# A nanobody against a bacterial NIPSNAP domain

At the middle of this site sat a tyrosine, offering both an aromatic ring and a hydroxyl, with a glutamine beside it and a methionine nearby. It belonged to our target, a bacterial NIPSNAP domain-containing protein, and the binder facing it was a nanobody.

The target: MILVRDVFQLKFGKAKEAKALVKEVVAIQRKLGFASPRLLTDLTGPYYTFVMELTFQNLAEFEKALKEIMGNPEFGQWYQKMIPLVDSGRREVYTVVE

The starting nanobody: EVQLVESGGGVVQPGGSLRLSCAASGFTSDILFMYWYRQAAGIERELIASIYIDGSSYYVDSVKGRFTISRDNSENTMYLQMNSLRAEDTGLYYCAAETFEQFLRGFAFNPYWGQGTLVTVSS

In silico complex, binder last:
């Protein structure tokens, strides 16, 4: 089992707008049959940090999910709205220890 | 090696038009998103328009109705038609692109950048 963590640095003053738009991508993911991500914001550390976490069986299942999401036109429209709100993003992938 | 090369910048009078082009080469993955950014002197680079691989587009309010973004996926080329130009449109215009492989590798929101083309709107 793997944990995929996407960490976004939001532009200063854009956190409220970005959080509202995240509801749209969660809805798209649900329509495609994916689990809802865990959503986190910074308690400490760099301000304006937004985190999305999902668990997958393995990398192959993650790549398949990503292809289905990226092929959806509603995702493209959502992503284009997010661009002016985000400074940068990174991904961390972990093996879950049982 | 991947490259984005902008062209079509120049000097025009207010109310004039320009057409910018961005040629992409060396990409081995589908280019999902292409962007035009603008940077005026002393200001941060700002997104002005974007286009998704399916042709759907987004514009910031300051350019809506005046600028049209388009792409030719067979040539990996993007265009920006700029009409009704104003002095505030003066700046360095950058092309940017994001590929499917970047999304797979976790490099979302970290596009490839061109070198920029200068647009000057002055009387």
């Amino acid at each position: 089992m793997i944990l995929v963590r996407d960490v976004f640095q939001l532009k200063f003053g854009k956190a409220k707008e970005a959080k509202a738009l995240v509801k749209e991508v969660v809805a798209i993911q649900r329509k495609l049959g994916f689990a809802s991500p865990r959503l986190l914001t910074d308690l400490t550390g760099p301000y304006y940090t937004f985190v999305m976490e999902l668990t997958f069986q393995n990398l192959a299942e993650f790549e398949k999910a990503l292809k289905e999401i990226m092929g959806n036109p509603e995702f493209g429209q959502w992503y284009q709205k997010m661009i002016p709100l985000v400074d940068s993003g990174r991904r961390e992938v972990y093996t879950v220890v049982e | 090696e991947v490259q984005l090369v902008e062209s079509g910048g120049g000097v025009v009078q207010p109310g004039g038009s320009l057409r910018l082009s961005c040629a992409a080469s060396g990409f081995t993955s589908d280019i999902l998103f292409m962007y035009w950014y603008r940077q005026a002197a002393g200001i941060e680079r700002e997104l002005i328009a974007s286009i998704y691989i399916d042709g759907s587009s987004y514009y910031v309010d300051s350019v809506k109705g005046r600028f049209t973004i388009s792409r030719d996926n067979s040539e990996n080329t993007m265009y920006l038609q700029m009409n009704s130009l104003r002095a505030e449109d003066t700046g360095l215009y950058y092309c940017a692109a994001e590929t499917f492989e970047q999304f797979l590798r976790g490099f979302a929101f970290n596009p490839y950048w061109g070198q920029g083309t200068l647009v000057t709107v002055s009387s």

Every structure here, and every gain, loss or tie, was computed rather than measured. Numbering runs sequentially along each chain, without an antibody scheme.

That tyrosine was the target's Y79. The binder's CDR3 loop gathered around it and reached the strand carrying target R91, CDR2 met target Q80, and CDR1 lay over both helical residues and target M70. Each candidate was made from the working design, the best so far, and compared with it.

## E98→Q and F103→V

We begin in CDR3, where binder E98 hydrogen-bonded to and rested against target Y79. Binder F103 touched target M70 and Y79, its backbone bonding to R91. The predicted effect of the pair on binding was detrimental, and the start remained the working design. Q98 kept its hydrogen bond, but neither new residue packed against Y79, and V103 lacked the R91 bond. A looser fit around the tyrosine may have been responsible.

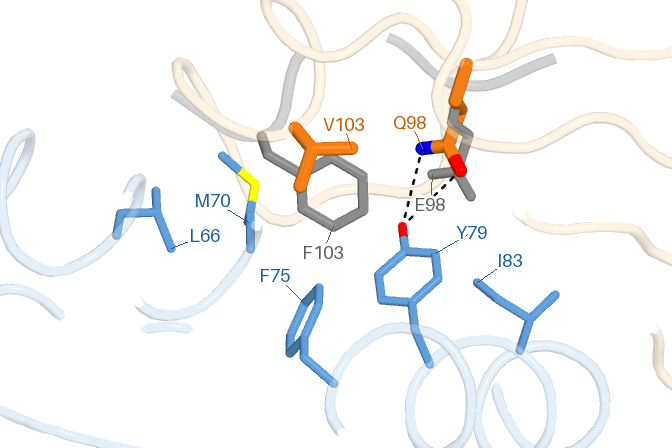
E98→Q and F103→V, with old side chains in gray, new ones in orange, and target L66, M70, F75, Y79 and I83 in blue. The close-ups each come from a single predicted structure, whose polar contacts are dashed; some don't hold up in repeat predictions, and the text doesn't count them.

## F103→V

What about valine alone, replacing the binder's ring against target M70 and Y79? In the model, this left the binder about as sticky as before, and it was not kept. V103 lost Y79 but retained M70 and the backbone bond to R91, while binder A108 picked up Y79. That suggested the previous loss had involved E98→Q, alone or in combination.

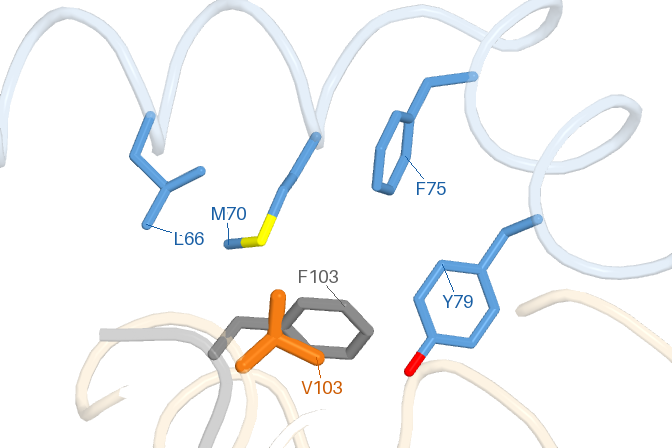
F103→V beside target L66, M70, F75 and Y79.

## F33→I and F109→V

In CDR1, binder F33 lay on target G76, Y79 and Q80. In CDR3, F109 nestled among target F8, Y79, M82, I83, V86 and S88. Predicted engagement of the target persisted essentially unchanged, so the working design stood. I33 gave up G76, V109 reached only V86 and S88, and binder Y58 gained target K81. Apparently the lost packing was worth less than its extent suggested, or was offset.

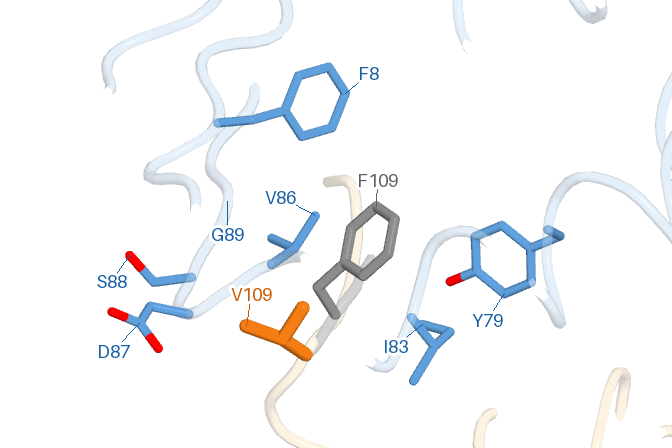
F109→V among target F8, Y79, I83, V86 and S88.

## Y58→R

Binder Y58, in CDR2, leaned on target Q80. With arginine introduced there, binding was predicted to improve, and this became the working design. R58 lay along both Q80 and target K81. A long, flexible side chain may have suited this polar edge, although the contacts revealed no acidic partner for its charge.

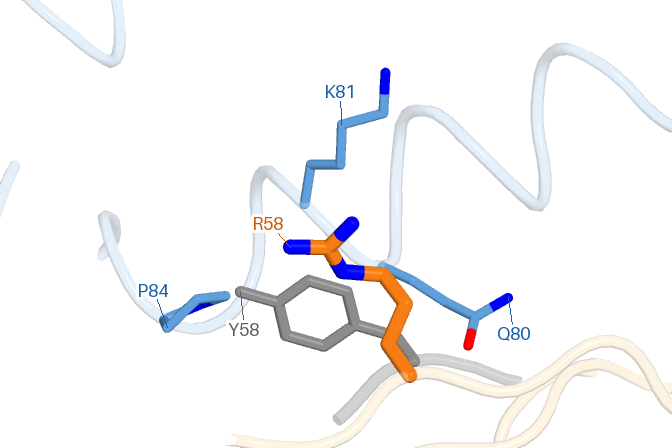
Y58→R near target Q80, K81 and P84.

## F109→M

Methionine next replaced binder F109 in the largely hydrophobic hollow between target F8, Y79 and V86. The computed effect was unfavorable, and the substitution was dropped. M109 kept the backbone hydrogen bond to Y79 and much of the packing, but lost target F8 and M82. Perhaps a flexible chain paid a price for ordering itself there without matching the ring's fit.

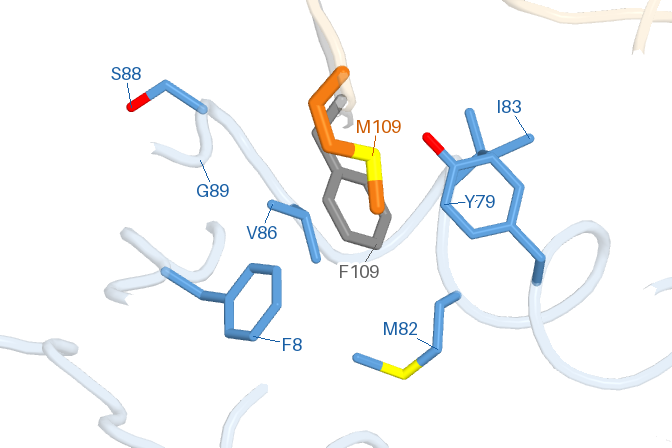
F109→M among target F8, Y79, M82, I83 and V86.

## S50→N and L104→V

Binder S50, in CDR2, hydrogen-bonded to target Q80, while L104, in CDR3, rested on target E63 and L66. Together these substitutions made the modelled binder far less sticky, and both were discarded. N50 still bonded to Q80, but V104 lost E63, and binder R58 slipped off target K81. Valine may have been too short, or asparagine too bulky; the pair could not tell us which.

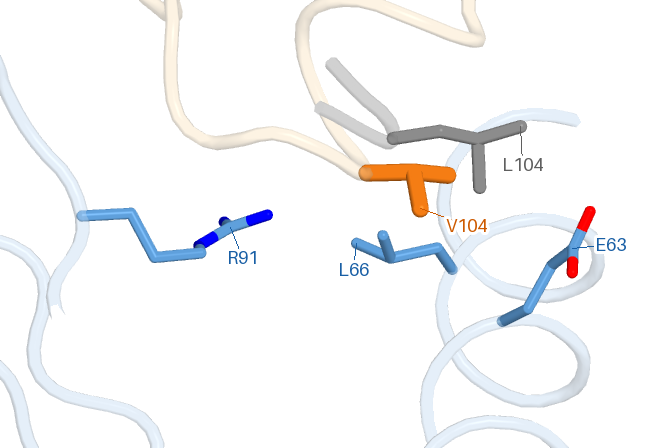
L104→V beside target E63, L66 and R91.

## F33→Y and Y35→F

Here one CDR1 ring gained a hydroxyl and another lost one. Binder F33 had covered target F75, G76, Y79 and Q80, and binder Y35 had touched target I83. Predicted engagement waned sharply, and neither substitution was kept. F35 still met I83, but both Y33 and binder F103 were now clear of F75. Possibly the new hydroxyl disturbed a snug hydrophobic seam, though the missing one could also have mattered.

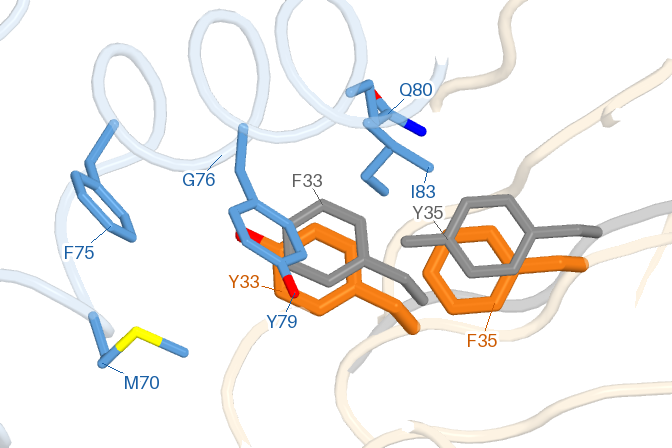
F33→Y and Y35→F facing target F75, G76, Y79, Q80 and I83.

## R58→D and G106→E

Binder R58 lay along target Q80 and K81, and G106, in CDR3, skimmed target G89, R90 and R91. With acids at both positions, binding was expected to weaken greatly, so the working design stayed. D58 scarcely reached Q80, and E106 only grazed R91, without a salt bridge. Lost reach and reversed charge at 58 were plausible causes, as was the loss of glycine's flexibility.

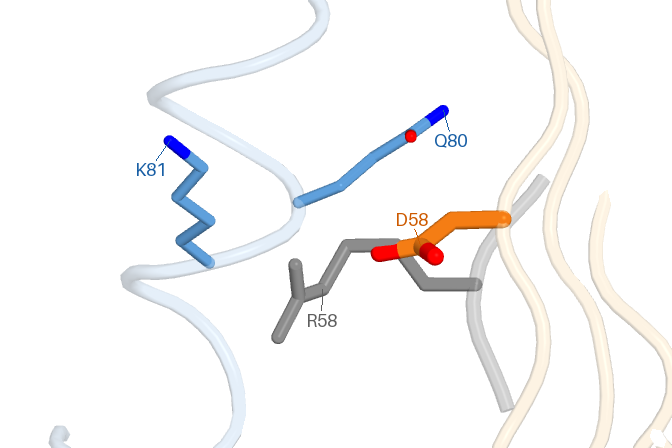
R58→D next to target Q80 and K81.

## R58→K

The same binder arginine, against target Q80 and K81, then became lysine. The predicted effect was neutral, and arginine stayed. K58 touched the same target residues, which suggested that a long, positively charged side chain mattered more than arginine's particular head group.

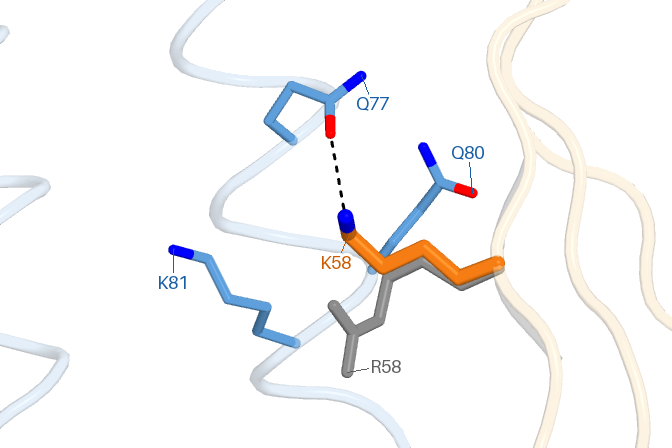
R58→K near target Q77, Q80 and K81.

## L32→Y and F109→A

Binder L32, in CDR1, touched target M70, while binder F109 filled the hollow beside target Y79. This pair rendered the binder stickier in the prediction, and both substitutions entered the working design. Y32 stayed on M70, and A109 merely brushed target S88 and G89. Elsewhere, binder Y52 gained target P73 and a hydrogen bond to the N72 backbone, and binder F100 reached target E63. The nanobody may have settled more closely against the target's 63–73 stretch, but neither substitution could be credited alone.

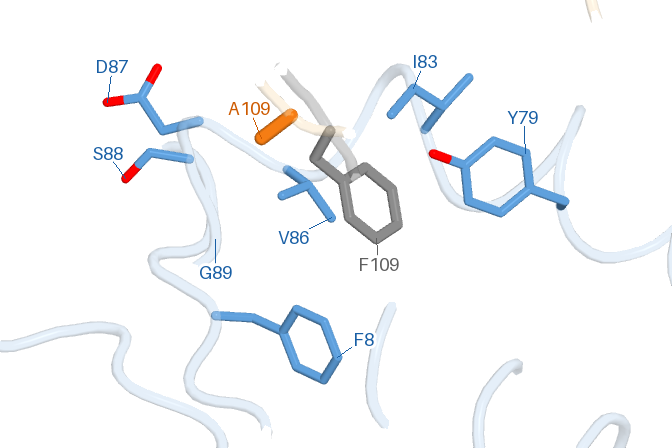
F109→A among target F8, Y79, I83, V86, S88 and G89.

## Y52→T and L104→Q

Binder Y52, in CDR2, hydrogen-bonded to the target backbone at M70 and N72. Binder L104 sat against target F62, E63 and L66, its backbone bonding to R91. Computed engagement fell steeply, and the candidate was set aside. T52 touched only target Q80, Q104 kept only L66, and those hydrogen bonds vanished. Threonine presumably could not span the gap, while glutamine brought a polar group to a largely greasy patch.

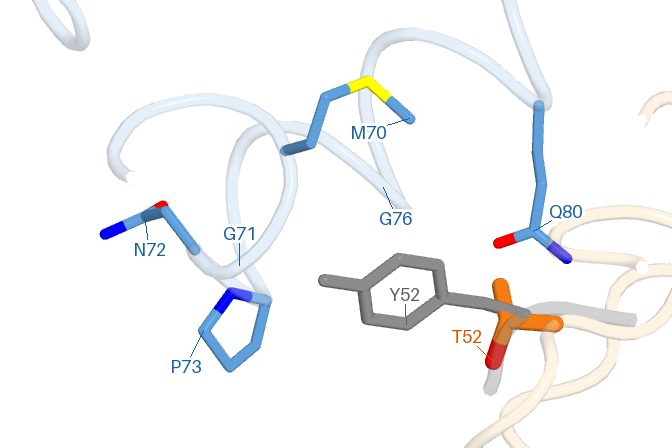
Y52→T near target M70, N72, P73, G76 and Q80.

## S57→T and F107→M

Binder S57, in CDR2, made only glancing contact with target Q80, whereas F107, in CDR3, pressed on target F8 and Y79. With both substitutions introduced, binding was predicted to strengthen, and both were carried forward. Yet T57 remained peripheral, and M107 had no lasting contact with the target. The benefit may have been indirect: binder Y35, F103 and A109 picked up target I83, L66 and V86, respectively, although binder Y52 let go of target P73.

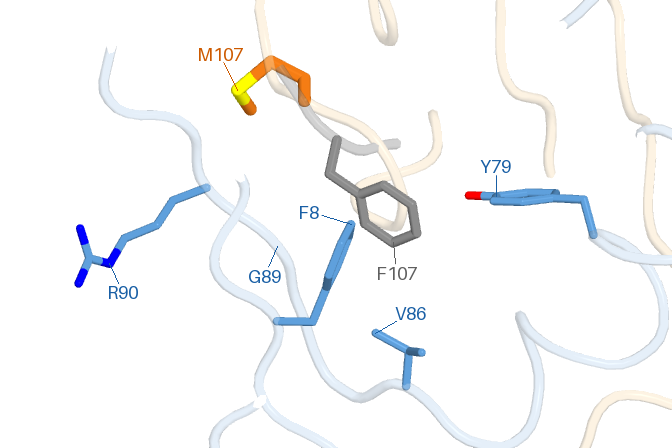
F107→M with target F8, Y79, V86, G89 and R90.

## F103→L and A109→F

Binder F103 now touched target L66, M70 and Y79, and binder A109 rested on target V86 and S88. The modelled effect of replacing them was strongly detrimental, and the working design held. F109 refilled its hollow, and L103 traded L66 for target F75. Meanwhile, binder Y52 and R58 lost hydrogen bonds to target N72 and Q80, respectively. Filling the hollow may have compromised the fit elsewhere, though leucine's share was unresolved.

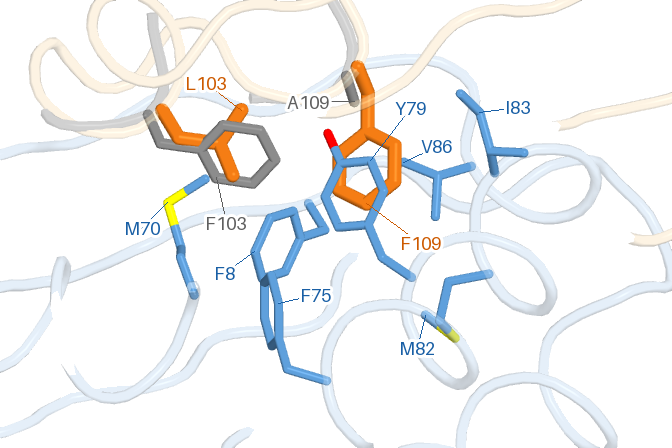
F103→L and A109→F among target F8, M70, F75, Y79, I83 and V86.

## L104→R and R105→W

In CDR3, binder L104 covered target F62, E63 and L66, while its neighbor R105 hardly met target R91. These substitutions left the binder less sticky by prediction, and were not retained. R104 formed a salt bridge with E63 but gave up F62 and L66, and W105 only skirted the target. The charge pair apparently did not repay the lost hydrophobic packing, though tryptophan may have contributed.

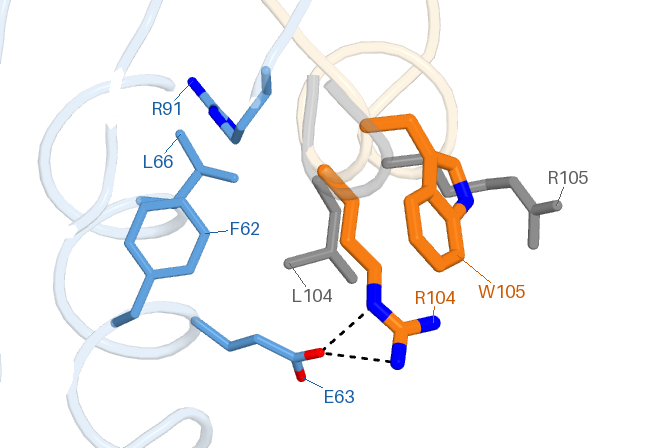
L104→R and R105→W beside target F62, E63, L66 and R91.

## I51→E and E98→H

Binder I51, in CDR2, was at the fringe of target Q80, and binder E98 held its hydrogen bond to target Y79. Predicted engagement waned, leaving the working design in place. E51 stayed marginal, H98 lost the bond, and binder A109 lost its own backbone bond to Y79. This again suggested a preference for glutamate at 98, although a charge at 51 might have unsettled the nanobody itself.

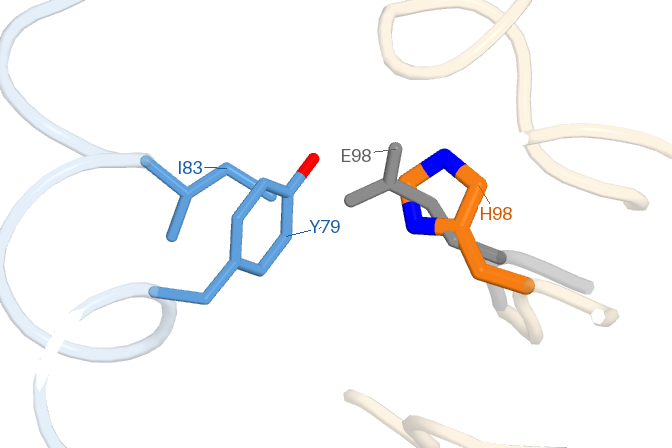
E98→H next to target Y79 and I83.

## G106→M

Binder G106 passed lightly over target G89, R90 and R91. With methionine introduced, binding was expected to weaken substantially, and glycine stayed. M106 did find target M70, F75 and R91, but with the whole nanobody in a different orientation. The original arrangement probably needed glycine's small size or backbone freedom.

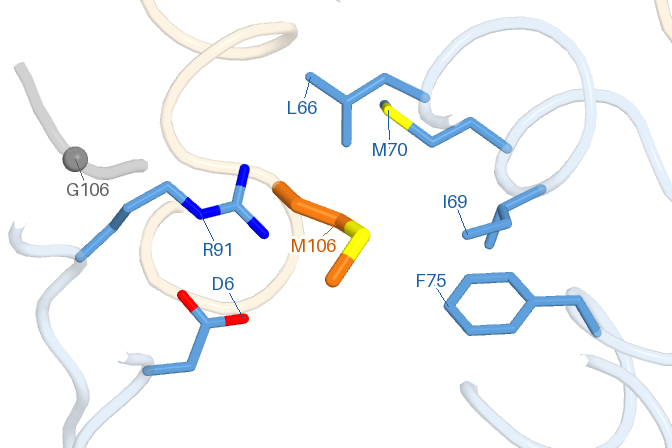
G106→M, with the old binder overlaid on the new pose, near target L66, M70, F75 and R91.

## R58→Y

Binder R58 lay against target Q80 and K81, its backbone hydrogen-bonding to Q80. The computed effect of restoring tyrosine was detrimental, so arginine remained. Y58 touched both residues and target P84 as well, but the backbone bond was gone. Touching K81 was evidently not enough, and the likelier preference was again for a flexible, positive side chain.

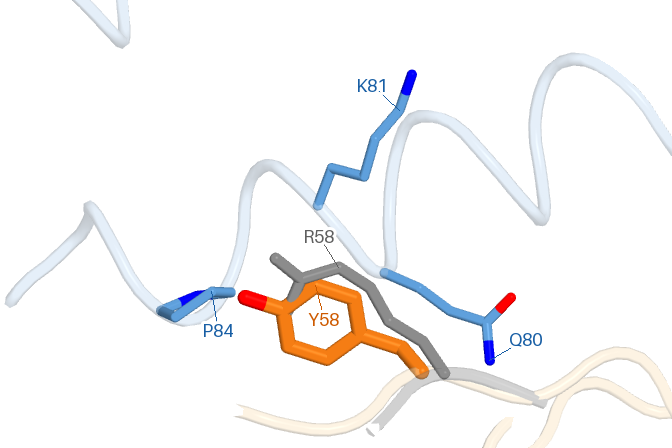
R58→Y beside target Q80, K81 and P84.

## A108→G and A109→S

In CDR3, binder A108 hovered near target F8, Y79 and G89. Binder A109 touched target V86 and S88, its backbone bonding to Y79. The pair made the modelled binder less sticky, and was not adopted. G108 gained a backbone-to-backbone hydrogen bond with G89, but binder N110 lost its bond there, and S109 lost alanine's contacts. A floppier, more polar loop may have sat less securely.

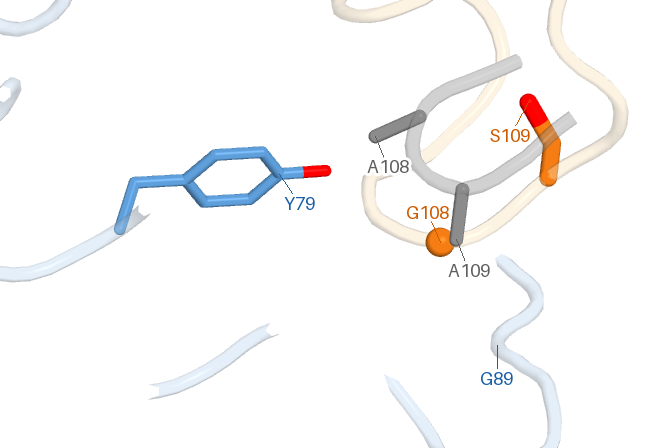
A108→G and A109→S, with the old binder overlaid on the new pose, near target Y79 and G89.

## L32→Y, S57→T, Y58→R, F107→M and F109→A together

The best design overall carried these five substitutions. It was predicted to bind far better than the start, and its interface was modelled with confidence.

Its sequence: EVQLVESGGGVVQPGGSLRLSCAASGFTSDIYFMYWYRQAAGIERELIASIYIDGSTRYVDSVKGRFTISRDNSENTMYLQMNSLRAEDTGLYYCAAETFEQFLRGMAANPYWGQGTLVTVSS

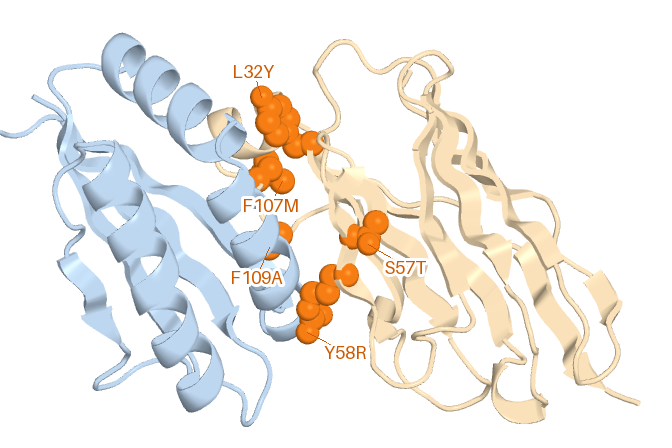
The final complex, with the target in pale blue, the binder in pale orange, and side chains that differ from the start as orange spheres.

So what did this target want? Around target Y79 and Q80, the predictions favored a binder with hydrogen-bonding E98 and S50, and with F33 and Y35 against the helix. Beside target Q80 and K81, they favored arginine or lysine at binder position 58, the best-isolated preference of the series.

Over the target surface from F62 to M70, they favored hydrophobic cover from binder Y32, F100, F103 and L104, although valine was tolerated at 103. Binder Y52 and N110 bonded to the target backbone, and the CDR3 backbone held target R91. Glycine suited binder position 106, and alanine sufficed at 109 alongside Y32.

The predictions disfavored methionine at binder positions 106 and 109, and tyrosine at 58. More tentatively, since these came in pairs, they discouraged replacing binder E98, shortening Y52, swapping the hydroxyl between 35 and 33, putting an acid at 58, or making 104 smaller or polar. Above all, they favored a fit that held across the whole site over extra contacts in any one hollow.